Scientist: The target is a DUF4280 domain-containing protein from Ferrimicrobium, with this sequence: MASPPVVSEATCMCSFGLAPAVIQIPPVTGVTIEGRPAATIMNSMIDNIPTFDMCSTLSNPEVAAATAAKLGVMTPMPCVPVLSPWIPVSTTLIGGQPALVAGSTCLCAYGGVVEITFPGTTGVVL

The starting design is a 65-residue minibinder: SMERRYLRELERNVAGMSPDEGGKYLFEQFRRNGNADMVRALQAVASKNPEIRAKFEEHFRKAKQ

Structure prediction before any mutation:
Amino acid sequence: MASPPVVSEATCMCSFGLAPAVIQIPPVTGVTIEGRPAATIMNSMIDNIPTFDMCSTLSNPEVAAATAAKLGVMTPMPCVPVLSPWIPVSTTLIGGQPALVAGSTCLCAYGGVVEITFPGTTGVVL
Amino acid sequence: SMERRYLRELERNVAGMSPDEGGKYLFEQFRRNGNADMVRALQAVASKNPEIRAKFEEHFRKAKQ
């Protein structure tokens, strides 16, 4: 199944996040698609995805502590994502790593699932 | 840039809205056109309007539940 590749300025969401994030990809591989640096499955670090604004899961210890302090009223806390590499979908390699494509997901250490909402490309599939 | 164009339009439109209306409006803009420029504009408007931000965030929480 062919999917649009993800490039710098794509957007994503976490299942426990309270805002979308813009994905920033440094131009280290030298590969661009539609004029922007192409992403790989390794582009899940804080420099790529700095925050989903707030986190709303009790599996996040900051959220659990804040919620307990409010007598069980769900109290989201600032998101600092701790993400795994994206699960590979495409077999195409960029700089020796699988390309990131629409439909890819990755996991946050607190149980959130991160999905691509807009890959940033429109005229190409991998 | 498109971010600043979106920001100006969003700011003009939310100025006459209640927090409930504004939050829903911002969420609908994300759903329709959630590219990076729009996302940055939405976050900029939300950061300046705490009550609207709270309603906007509620839509994200509900949409995933």
């Amino acid at each position: 199944m062919a999917s649009p590749p993800v490039v710098s300025e794509a957007t994503c969401m976490c299942s426990f996040g309270l805002a979308p994030a813009v994905i920033q990809i440094p131009p280290v591989t030298g590969v661009t698609i539609e004029g922007r640096p192409a992403a790989t499955i390794m582009n899940s670090m804080i420099d790529n995805i700095p925050t989903f604004d707030m986190c709303s899961t009790l599996s996040n210890p900051e959220v659990a502590a804040a919620t307990a302090a409010k007598l069980g009223v769900m109290t989201p806390m600032p998101c600092v994502p701790v993400l795994s590499p994206w699960i590979p979908v495409s077999t195409t390699l960029i700089g020796g790593q699988p390309a990131l494509v629409a439909g890819s997901t990755c996991l946050c250490a607190y149980g959130g699932v991160v999905e691509i909402t807009f890959p940033g490309t429109t005229g190409v599939v991998l | 840039s498109m971010e600043r164009r979106y920001l100006r339009e969003l700011e003009r439109n939310v100025a006459g809205m209640s927090p409930d209306e504004g939050g829903k409006y911002l969420f609908e803009q994300f759903r329709r056109n959630g590219n990076a420029d729009m996302v940055r504009a939405l976050q900029a408007v939300a950061s300046k309007n705490p009550e609207i931000r709270a309603k906007f965030e509620e839509h994200f929480r509900k949409a995933k539940q």

Colleague: All structures and outcomes here come from comparing computed predictions, and none is measured.

Scientist: Should the binder edit E57F go into the affinity-maturation round?

Colleague: No, it is predicted to undermine binding badly. E57, on the binder's helix 4, rests against target L18 and lies near target D53, another negative charge. Phenylalanine removes that repulsion, yet the mutant has no reliable placement on the target. A rigid aromatic ring may simply fit this spot poorly. The starting sequence remains the working design.

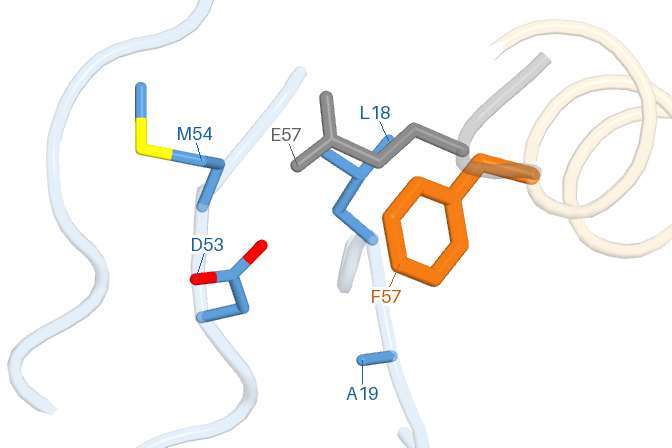
E57F is shown near target L18, A19, D53 and M54, with the old side chain in gray, the new one in orange and target residues in blue. The close-ups each come from a single predicted structure, whose polar contacts are dashed; the text follows the consensus of the predictions, so the two can differ.

Scientist: Does F60S strengthen how the binder holds onto the target?

Colleague: No, predicted binding gets weaker, so F60 stays. From helix 4, its ring covers a hydrophobic patch made of target M13, L18, A19 and P20. With serine, the binding arrangement becomes uncertain, probably because such a small, polar side chain cannot cover that surface.

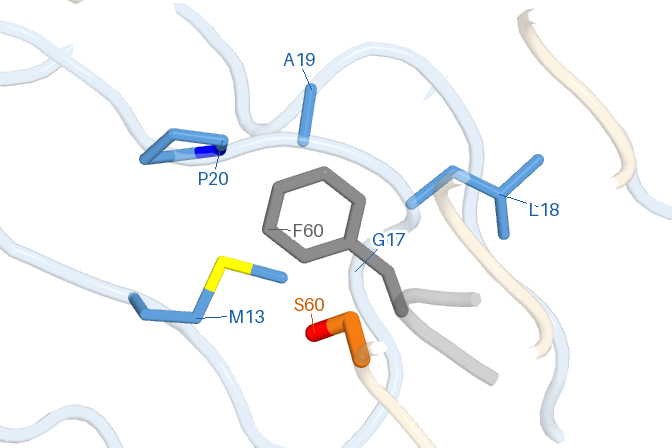
F60S is shown with target M13, L18, A19 and P20.

Scientist: Would N35T together with F60Y count as an affinity-maturing change?

Colleague: Yes, predicted affinity improves, and both edits enter the working design. In a binder loop, N35 only grazes target T11 and F118, whereas threonine, with its methyl group, settles against F118. Y60 keeps an aromatic ring on target M13, L18, A19 and P20. Nearby, binder F56 picks up target A19 and binder F30 leaves target M13. Since the edits come together, I can't assign the gain to either.

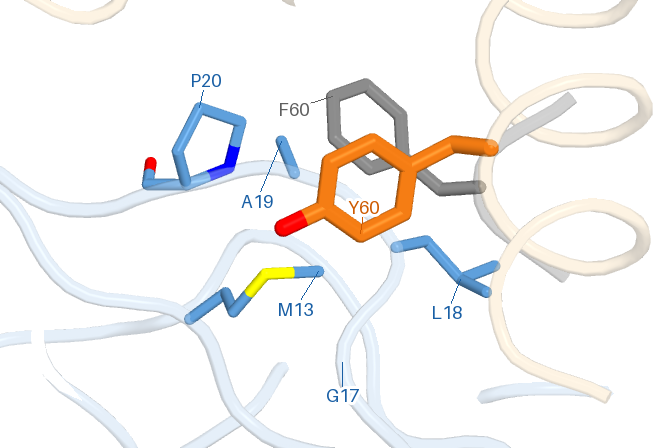
F60Y is shown with target M13, L18, A19 and P20.

Scientist: How does S47K alter the way the binder recognises the target?

Colleague: Modelled recognition improves greatly, and K47 is carried forward. S47, on helix 3, has no lasting contact with the target, and lysine only brushes target D53. The binder shifts, though: its F30 reaches target T117, its V39 meets target A21, and its Q43 hydrogen-bonds to the backbone of target T51. Binder E57 is no longer close to target D53, while binder Y60 gives up target L18 and A19. Attraction to the aspartate may help, but the gain could owe more to this resettling than to the lysine's own faint contact.

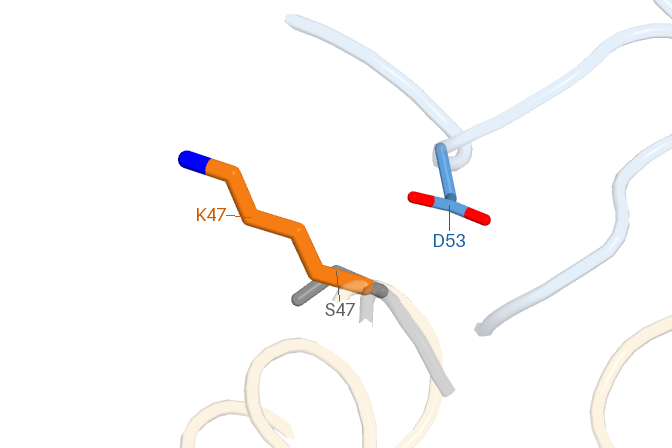
S47K is shown near target D53, with the old binder laid onto the new pose.

Scientist: Is the mutant with Q43I and F56Y a stronger binder than the working design, or a weaker one?

Colleague: A much weaker one in the prediction, so neither edit is kept. Q43, on helix 3, hydrogen-bonds to the target backbone at P20 and T51. Isoleucine's side chain cannot do that, and it just skims target A19 and P20. On helix 4, F56 sits against target M13, A19 and P20, while tyrosine makes only glancing contacts. Binder V39 and R53 lose some packing too. Either edit, or both, could be responsible.

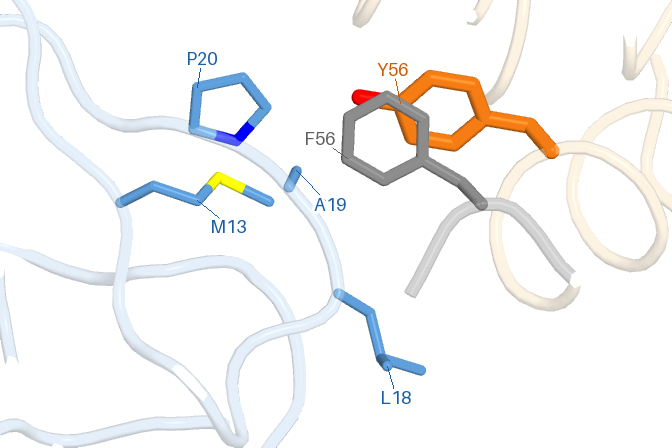
F56Y is shown with target M13, L18, A19 and P20.

Scientist: Does F30I belong in the maturation round?

Colleague: It's optional, as predicted binding is about the same. F30, on helix 2, touches target P20 and T117, and isoleucine keeps only P20. The binder shifts, losing some contacts through its V39 and Q43 and gaining others through its E57 and Y60. Another hydrophobic side chain seems able to serve here, but the working design keeps F30.

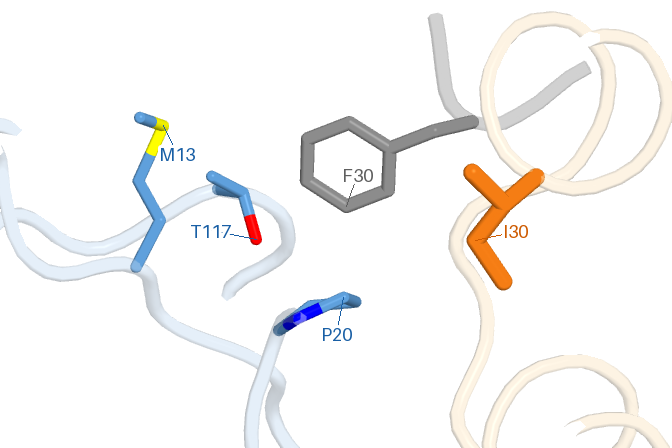
F30I is shown with target M13, P20 and T117.

Scientist: Does A36K tighten the binder's hold?

Colleague: No, the computed hold is far weaker, and alanine stays. A36, on helix 3, lies against target E9 and V22. Lysine touches the same residues without forming a salt bridge to E9. Those contacts don't explain the drop, though a long side chain may be hard to fit there.

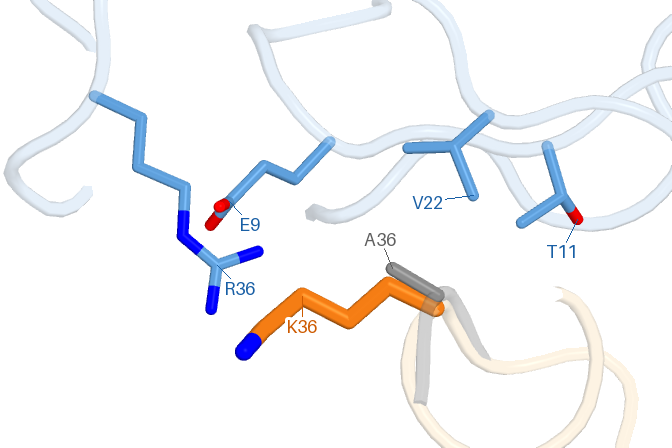
A36K is shown with target E9, T11, V22 and R36.

Scientist: Would A46M with K47H mature affinity?

Colleague: No, expected affinity stays roughly flat. Both sit on helix 3. Methionine packs against target A19, which alanine hardly reaches, while histidine loses lysine's light contact with target D53. Elsewhere, the bond from binder Q43 to target T51 goes, along with some packing by binder R53 and F56. The edits might each be neutral or might cancel, and neither is carried forward.

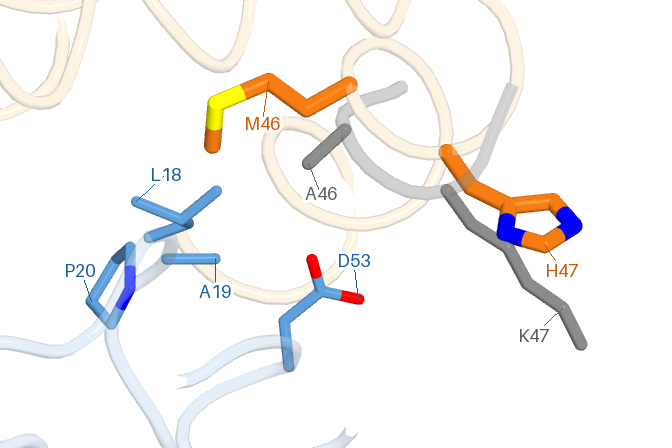
A46M and K47H are shown with target L18, A19, P20 and D53.

Scientist: What does T35F do to recognition?

Colleague: Predicted recognition worsens sharply, so T35 stays. The threonine lies against target F118, and although two aromatic rings can pack well, this mutant finds no dependable binding position. My inference is that the binder's loop runs too close to the target to accommodate a ring.

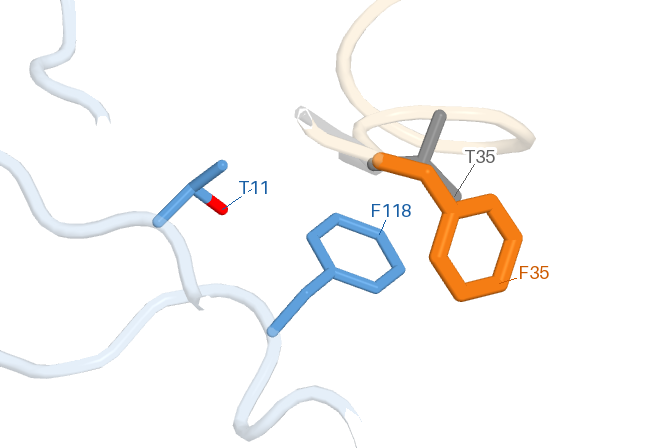
T35F is shown with target T11 and F118.

Scientist: Which better describes the A36E mutant, stronger or weaker than the working design?

Colleague: Far weaker, by prediction, and it is set aside. Alanine's fit against target E9 and V22 gives way to an uncertain complex. Glutamate could repel E9, but positively charged lysine also fares badly here, so size is the likelier common cause.

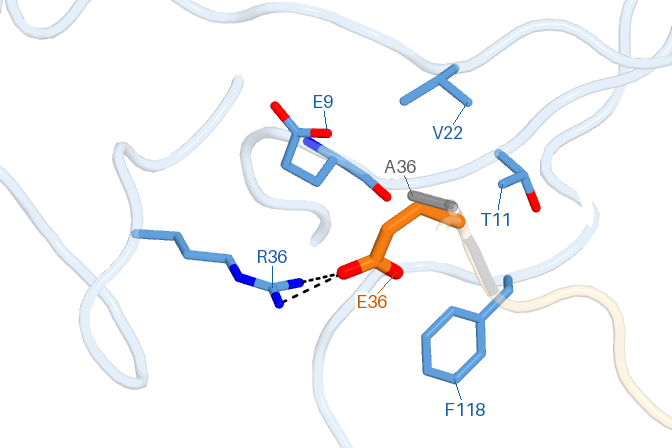
A36E is shown with target E9, T11, V22, R36 and F118.

Scientist: Should R40E be included in the maturation round?

Colleague: No, it is expected to damage binding severely. R40, one turn along helix 3 from A36, forms a salt bridge with target E9 and leans on target V22. The mutant cannot be placed with confidence, plausibly because reversing the charge turns that attraction into repulsion.

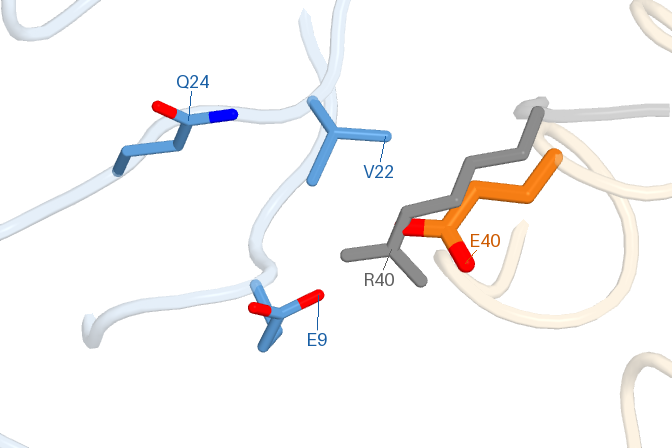
R40E is shown with target E9, V22 and Q24.

Scientist: Does A36L give the binder a firmer grip?

Colleague: No, the modelled grip is much weaker, and A36 stays. Leucine might seem a natural partner for target V22, but where alanine sits against E9 and V22, it yields no convincing docked structure. Positive, negative and hydrophobic replacements all do poorly, and all are larger than alanine. That suggests there is room only for a small side chain.

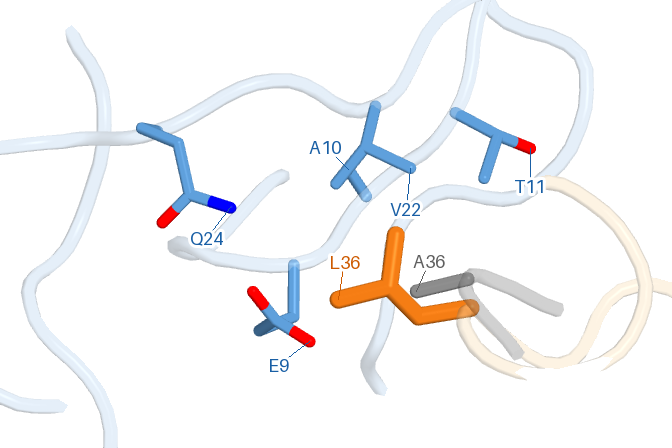
A36L is shown with target E9, T11, V22 and Q24, with the mutant laid onto the earlier design's pose.

Scientist: Would F30E plus R40G be considered affinity-maturing?

Colleague: No, the pair erodes predicted affinity heavily and is dropped. F30E puts a charge where the ring meets target P20 and T117. R40G removes the salt bridge to target E9 and the packing on V22, and glycine also tends to loosen helices. No trustworthy arrangement emerges, and I can't separate the two effects.

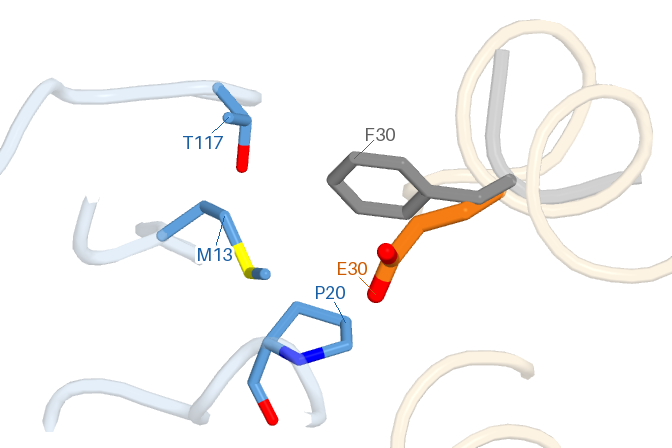
F30E is shown with target M13, P20 and T117, with the mutant laid onto the earlier design's pose.

Scientist: How does K64R affect recognition?

Colleague: Computed recognition gets much worse, so lysine stays. In the working design, K64 on helix 4 forms a salt bridge with target E115. Arginine instead lies along target M13, S15 and F16 and hydrogen-bonds to the S15 backbone. Binder Q43 also loses its bond to target T51, and binder R53 and F56 lose some packing. The charge is unchanged, but the new contacts apparently don't repay those losses.

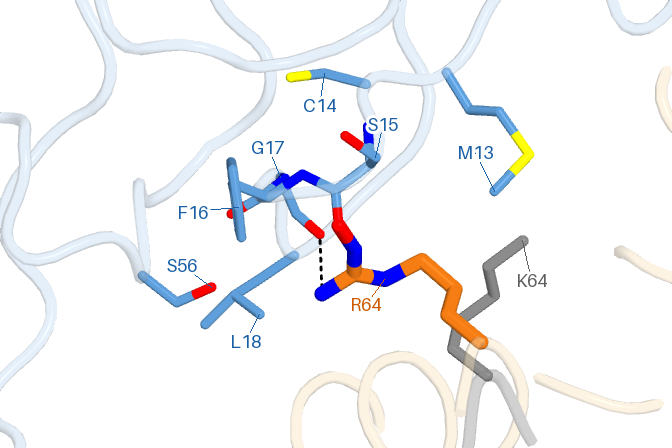
K64R is shown with target M13, C14, S15 and F16, with the old binder laid onto the new pose.

Scientist: Does R40K make a stronger binder or a weaker one?

Colleague: A weaker one, as predicted here, and R40 is retained. Lysine preserves both the salt bridge with target E9 and the contact with V22, but the binder moves. Its F30 leaves target T117, its V39 leaves target T11 and A21, and its E57 comes near target D53 again, although its Y60 regains target L18 and A19. The penalty is milder than with glutamate, which suggests that charge matters and that arginine's reach or shape adds something more.

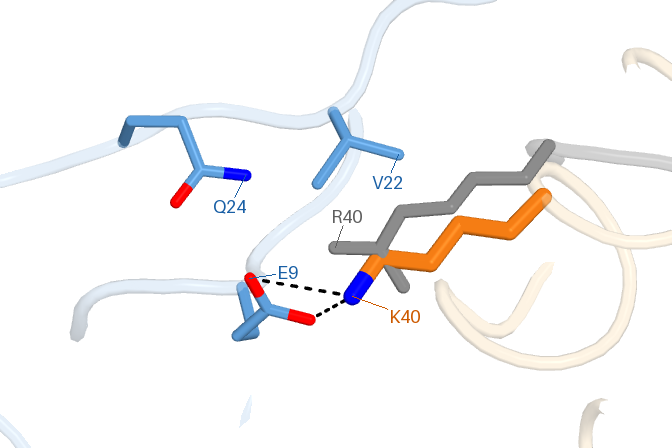
R40K is shown with target E9, V22 and Q24.

Scientist: Should E57K go into the maturation round?

Colleague: Yes, it is predicted to boost binding greatly, and it joins the working design. E57 just rests on target L18. Lysine packs along target G17 and L18 and hydrogen-bonds to the backbone of C14, S15 and G17, while binder F56 lets go of target M13 and A19. The carbonyl oxygens of that target loop probably welcome a positive hydrogen-bond donor on a flexible stalk, which neither glutamate nor phenylalanine supplies.

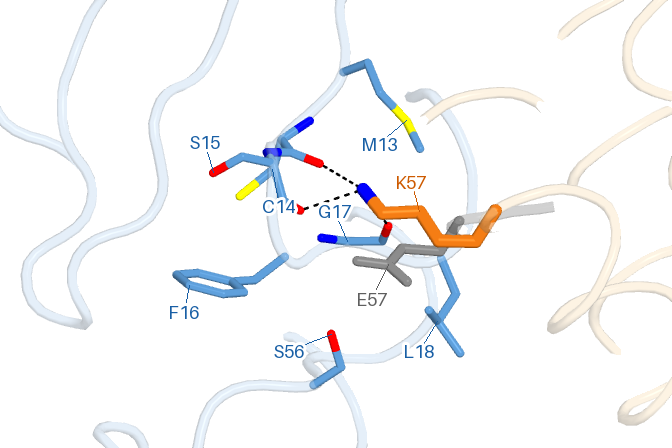
E57K is shown with target C14, S15, F16, G17 and L18.

Scientist: Do A46I and F56Y together strengthen the hold on the target?

Colleague: No, modelled binding gets far weaker, and neither is kept. A46 now has no consistent target contact, and isoleucine adds one with target A19. F56 touches target P20, and tyrosine touches both L18 and P20. The added packing doesn't account for the loss, and this mutant alone can't tell us which edit causes it.

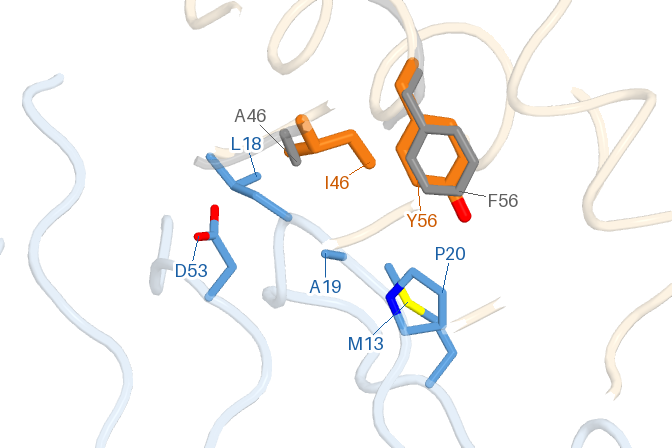
F56Y and A46I are shown with target M13, L18, A19, P20 and D53.

Scientist: Would F56Y on its own mature affinity?

Colleague: No, predicted affinity falls steeply, so F56 stays. Tyrosine again adds target L18 to the P20 contact, but binder K57 loses its hydrogen bond to target C14 and its packing on G17. The extra hydroxyl may be awkward to accommodate against this nonpolar patch. This edit could explain the poor showing of both double mutants that contain it, though it doesn't show that their other edits are harmless.

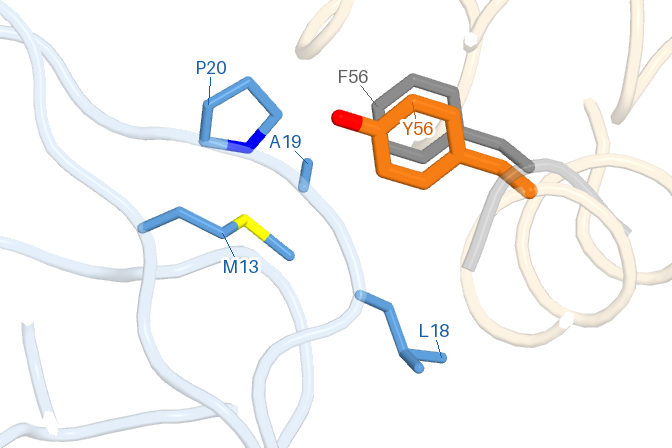
F56Y alone is shown with target M13, L18, A19 and P20.

Scientist: How do Q43I and R53V together change recognition?

Colleague: Recognition is predicted to worsen greatly, and both are left out. Q43 hydrogen-bonds to the backbone of target P20, while isoleucine scarcely reaches A19 and P20. R53, on helix 4, lies across target L18, D53 and M54 and forms a salt bridge with D53. Valine keeps only L18, and binder K57 trades its packing on target L18 for M13. The lost polar contacts are a likely cause, but neither edit appears alone, so their shares are unknown.

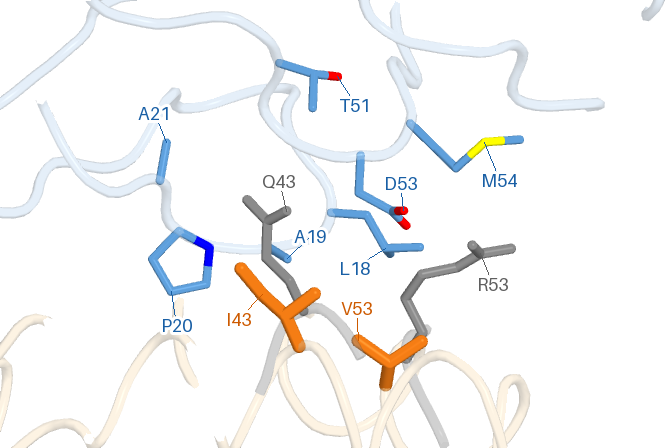
R53V and Q43I are shown with target L18, A19, P20, D53 and M54.

Scientist: Which design comes out best overall?

Colleague: The one carrying N35T, S47K, E57K and F60Y. It is predicted to bind far better than the start, with a confidently modelled interface. Its sequence is: SMERRYLRELERNVAGMSPDEGGKYLFEQFRRNGTADMVRALQAVAKKNPEIRAKFKEHYRKAKQ

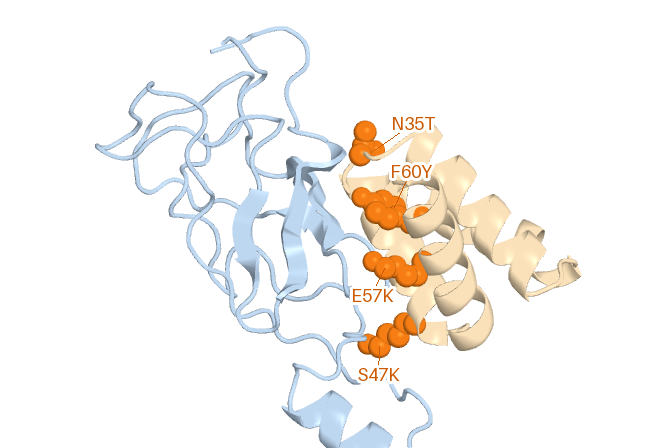
The whole final complex is shown with the target in pale blue, the binder in pale orange and the side chains that differ from the start as orange spheres.

Scientist: So what does this target want from a binder?

Colleague: The predictions favor a hydrophobic centre with well-placed positive charges around it. Binder F30, V39 and F56 gather on target P20, and isoleucine is tolerated at binder position 30. An aromatic ring suits binder position 60, where tyrosine ends up touching target M13 and hydrogen-bonding to E115. Around them, binder R40, R53 and K64 pair with target E9, D53 and E115, respectively.

The clearest predicted gains come from lysine at binder position 47, near target D53, and at position 57, where it bonds to the backbone of target C14, S15 and G17. Binder Q43 adds a hydrogen bond to the backbone of target P20. Against the target's strands, small residues are favored: binder G34 bonds through its backbone to target T11, binder T35 meets target F118, and binder A36 fits against target E9 and V22.

On the binder, the predictions argue against enlarging A36, putting phenylalanine at 35 or 57, shrinking 60 to serine or reversing the charge at 40. Even the conservative-looking R40K, K64R and F56Y lower predicted binding, so at those positions they favor the exact side chain: arginine at 40, lysine at 64 and phenylalanine at 56.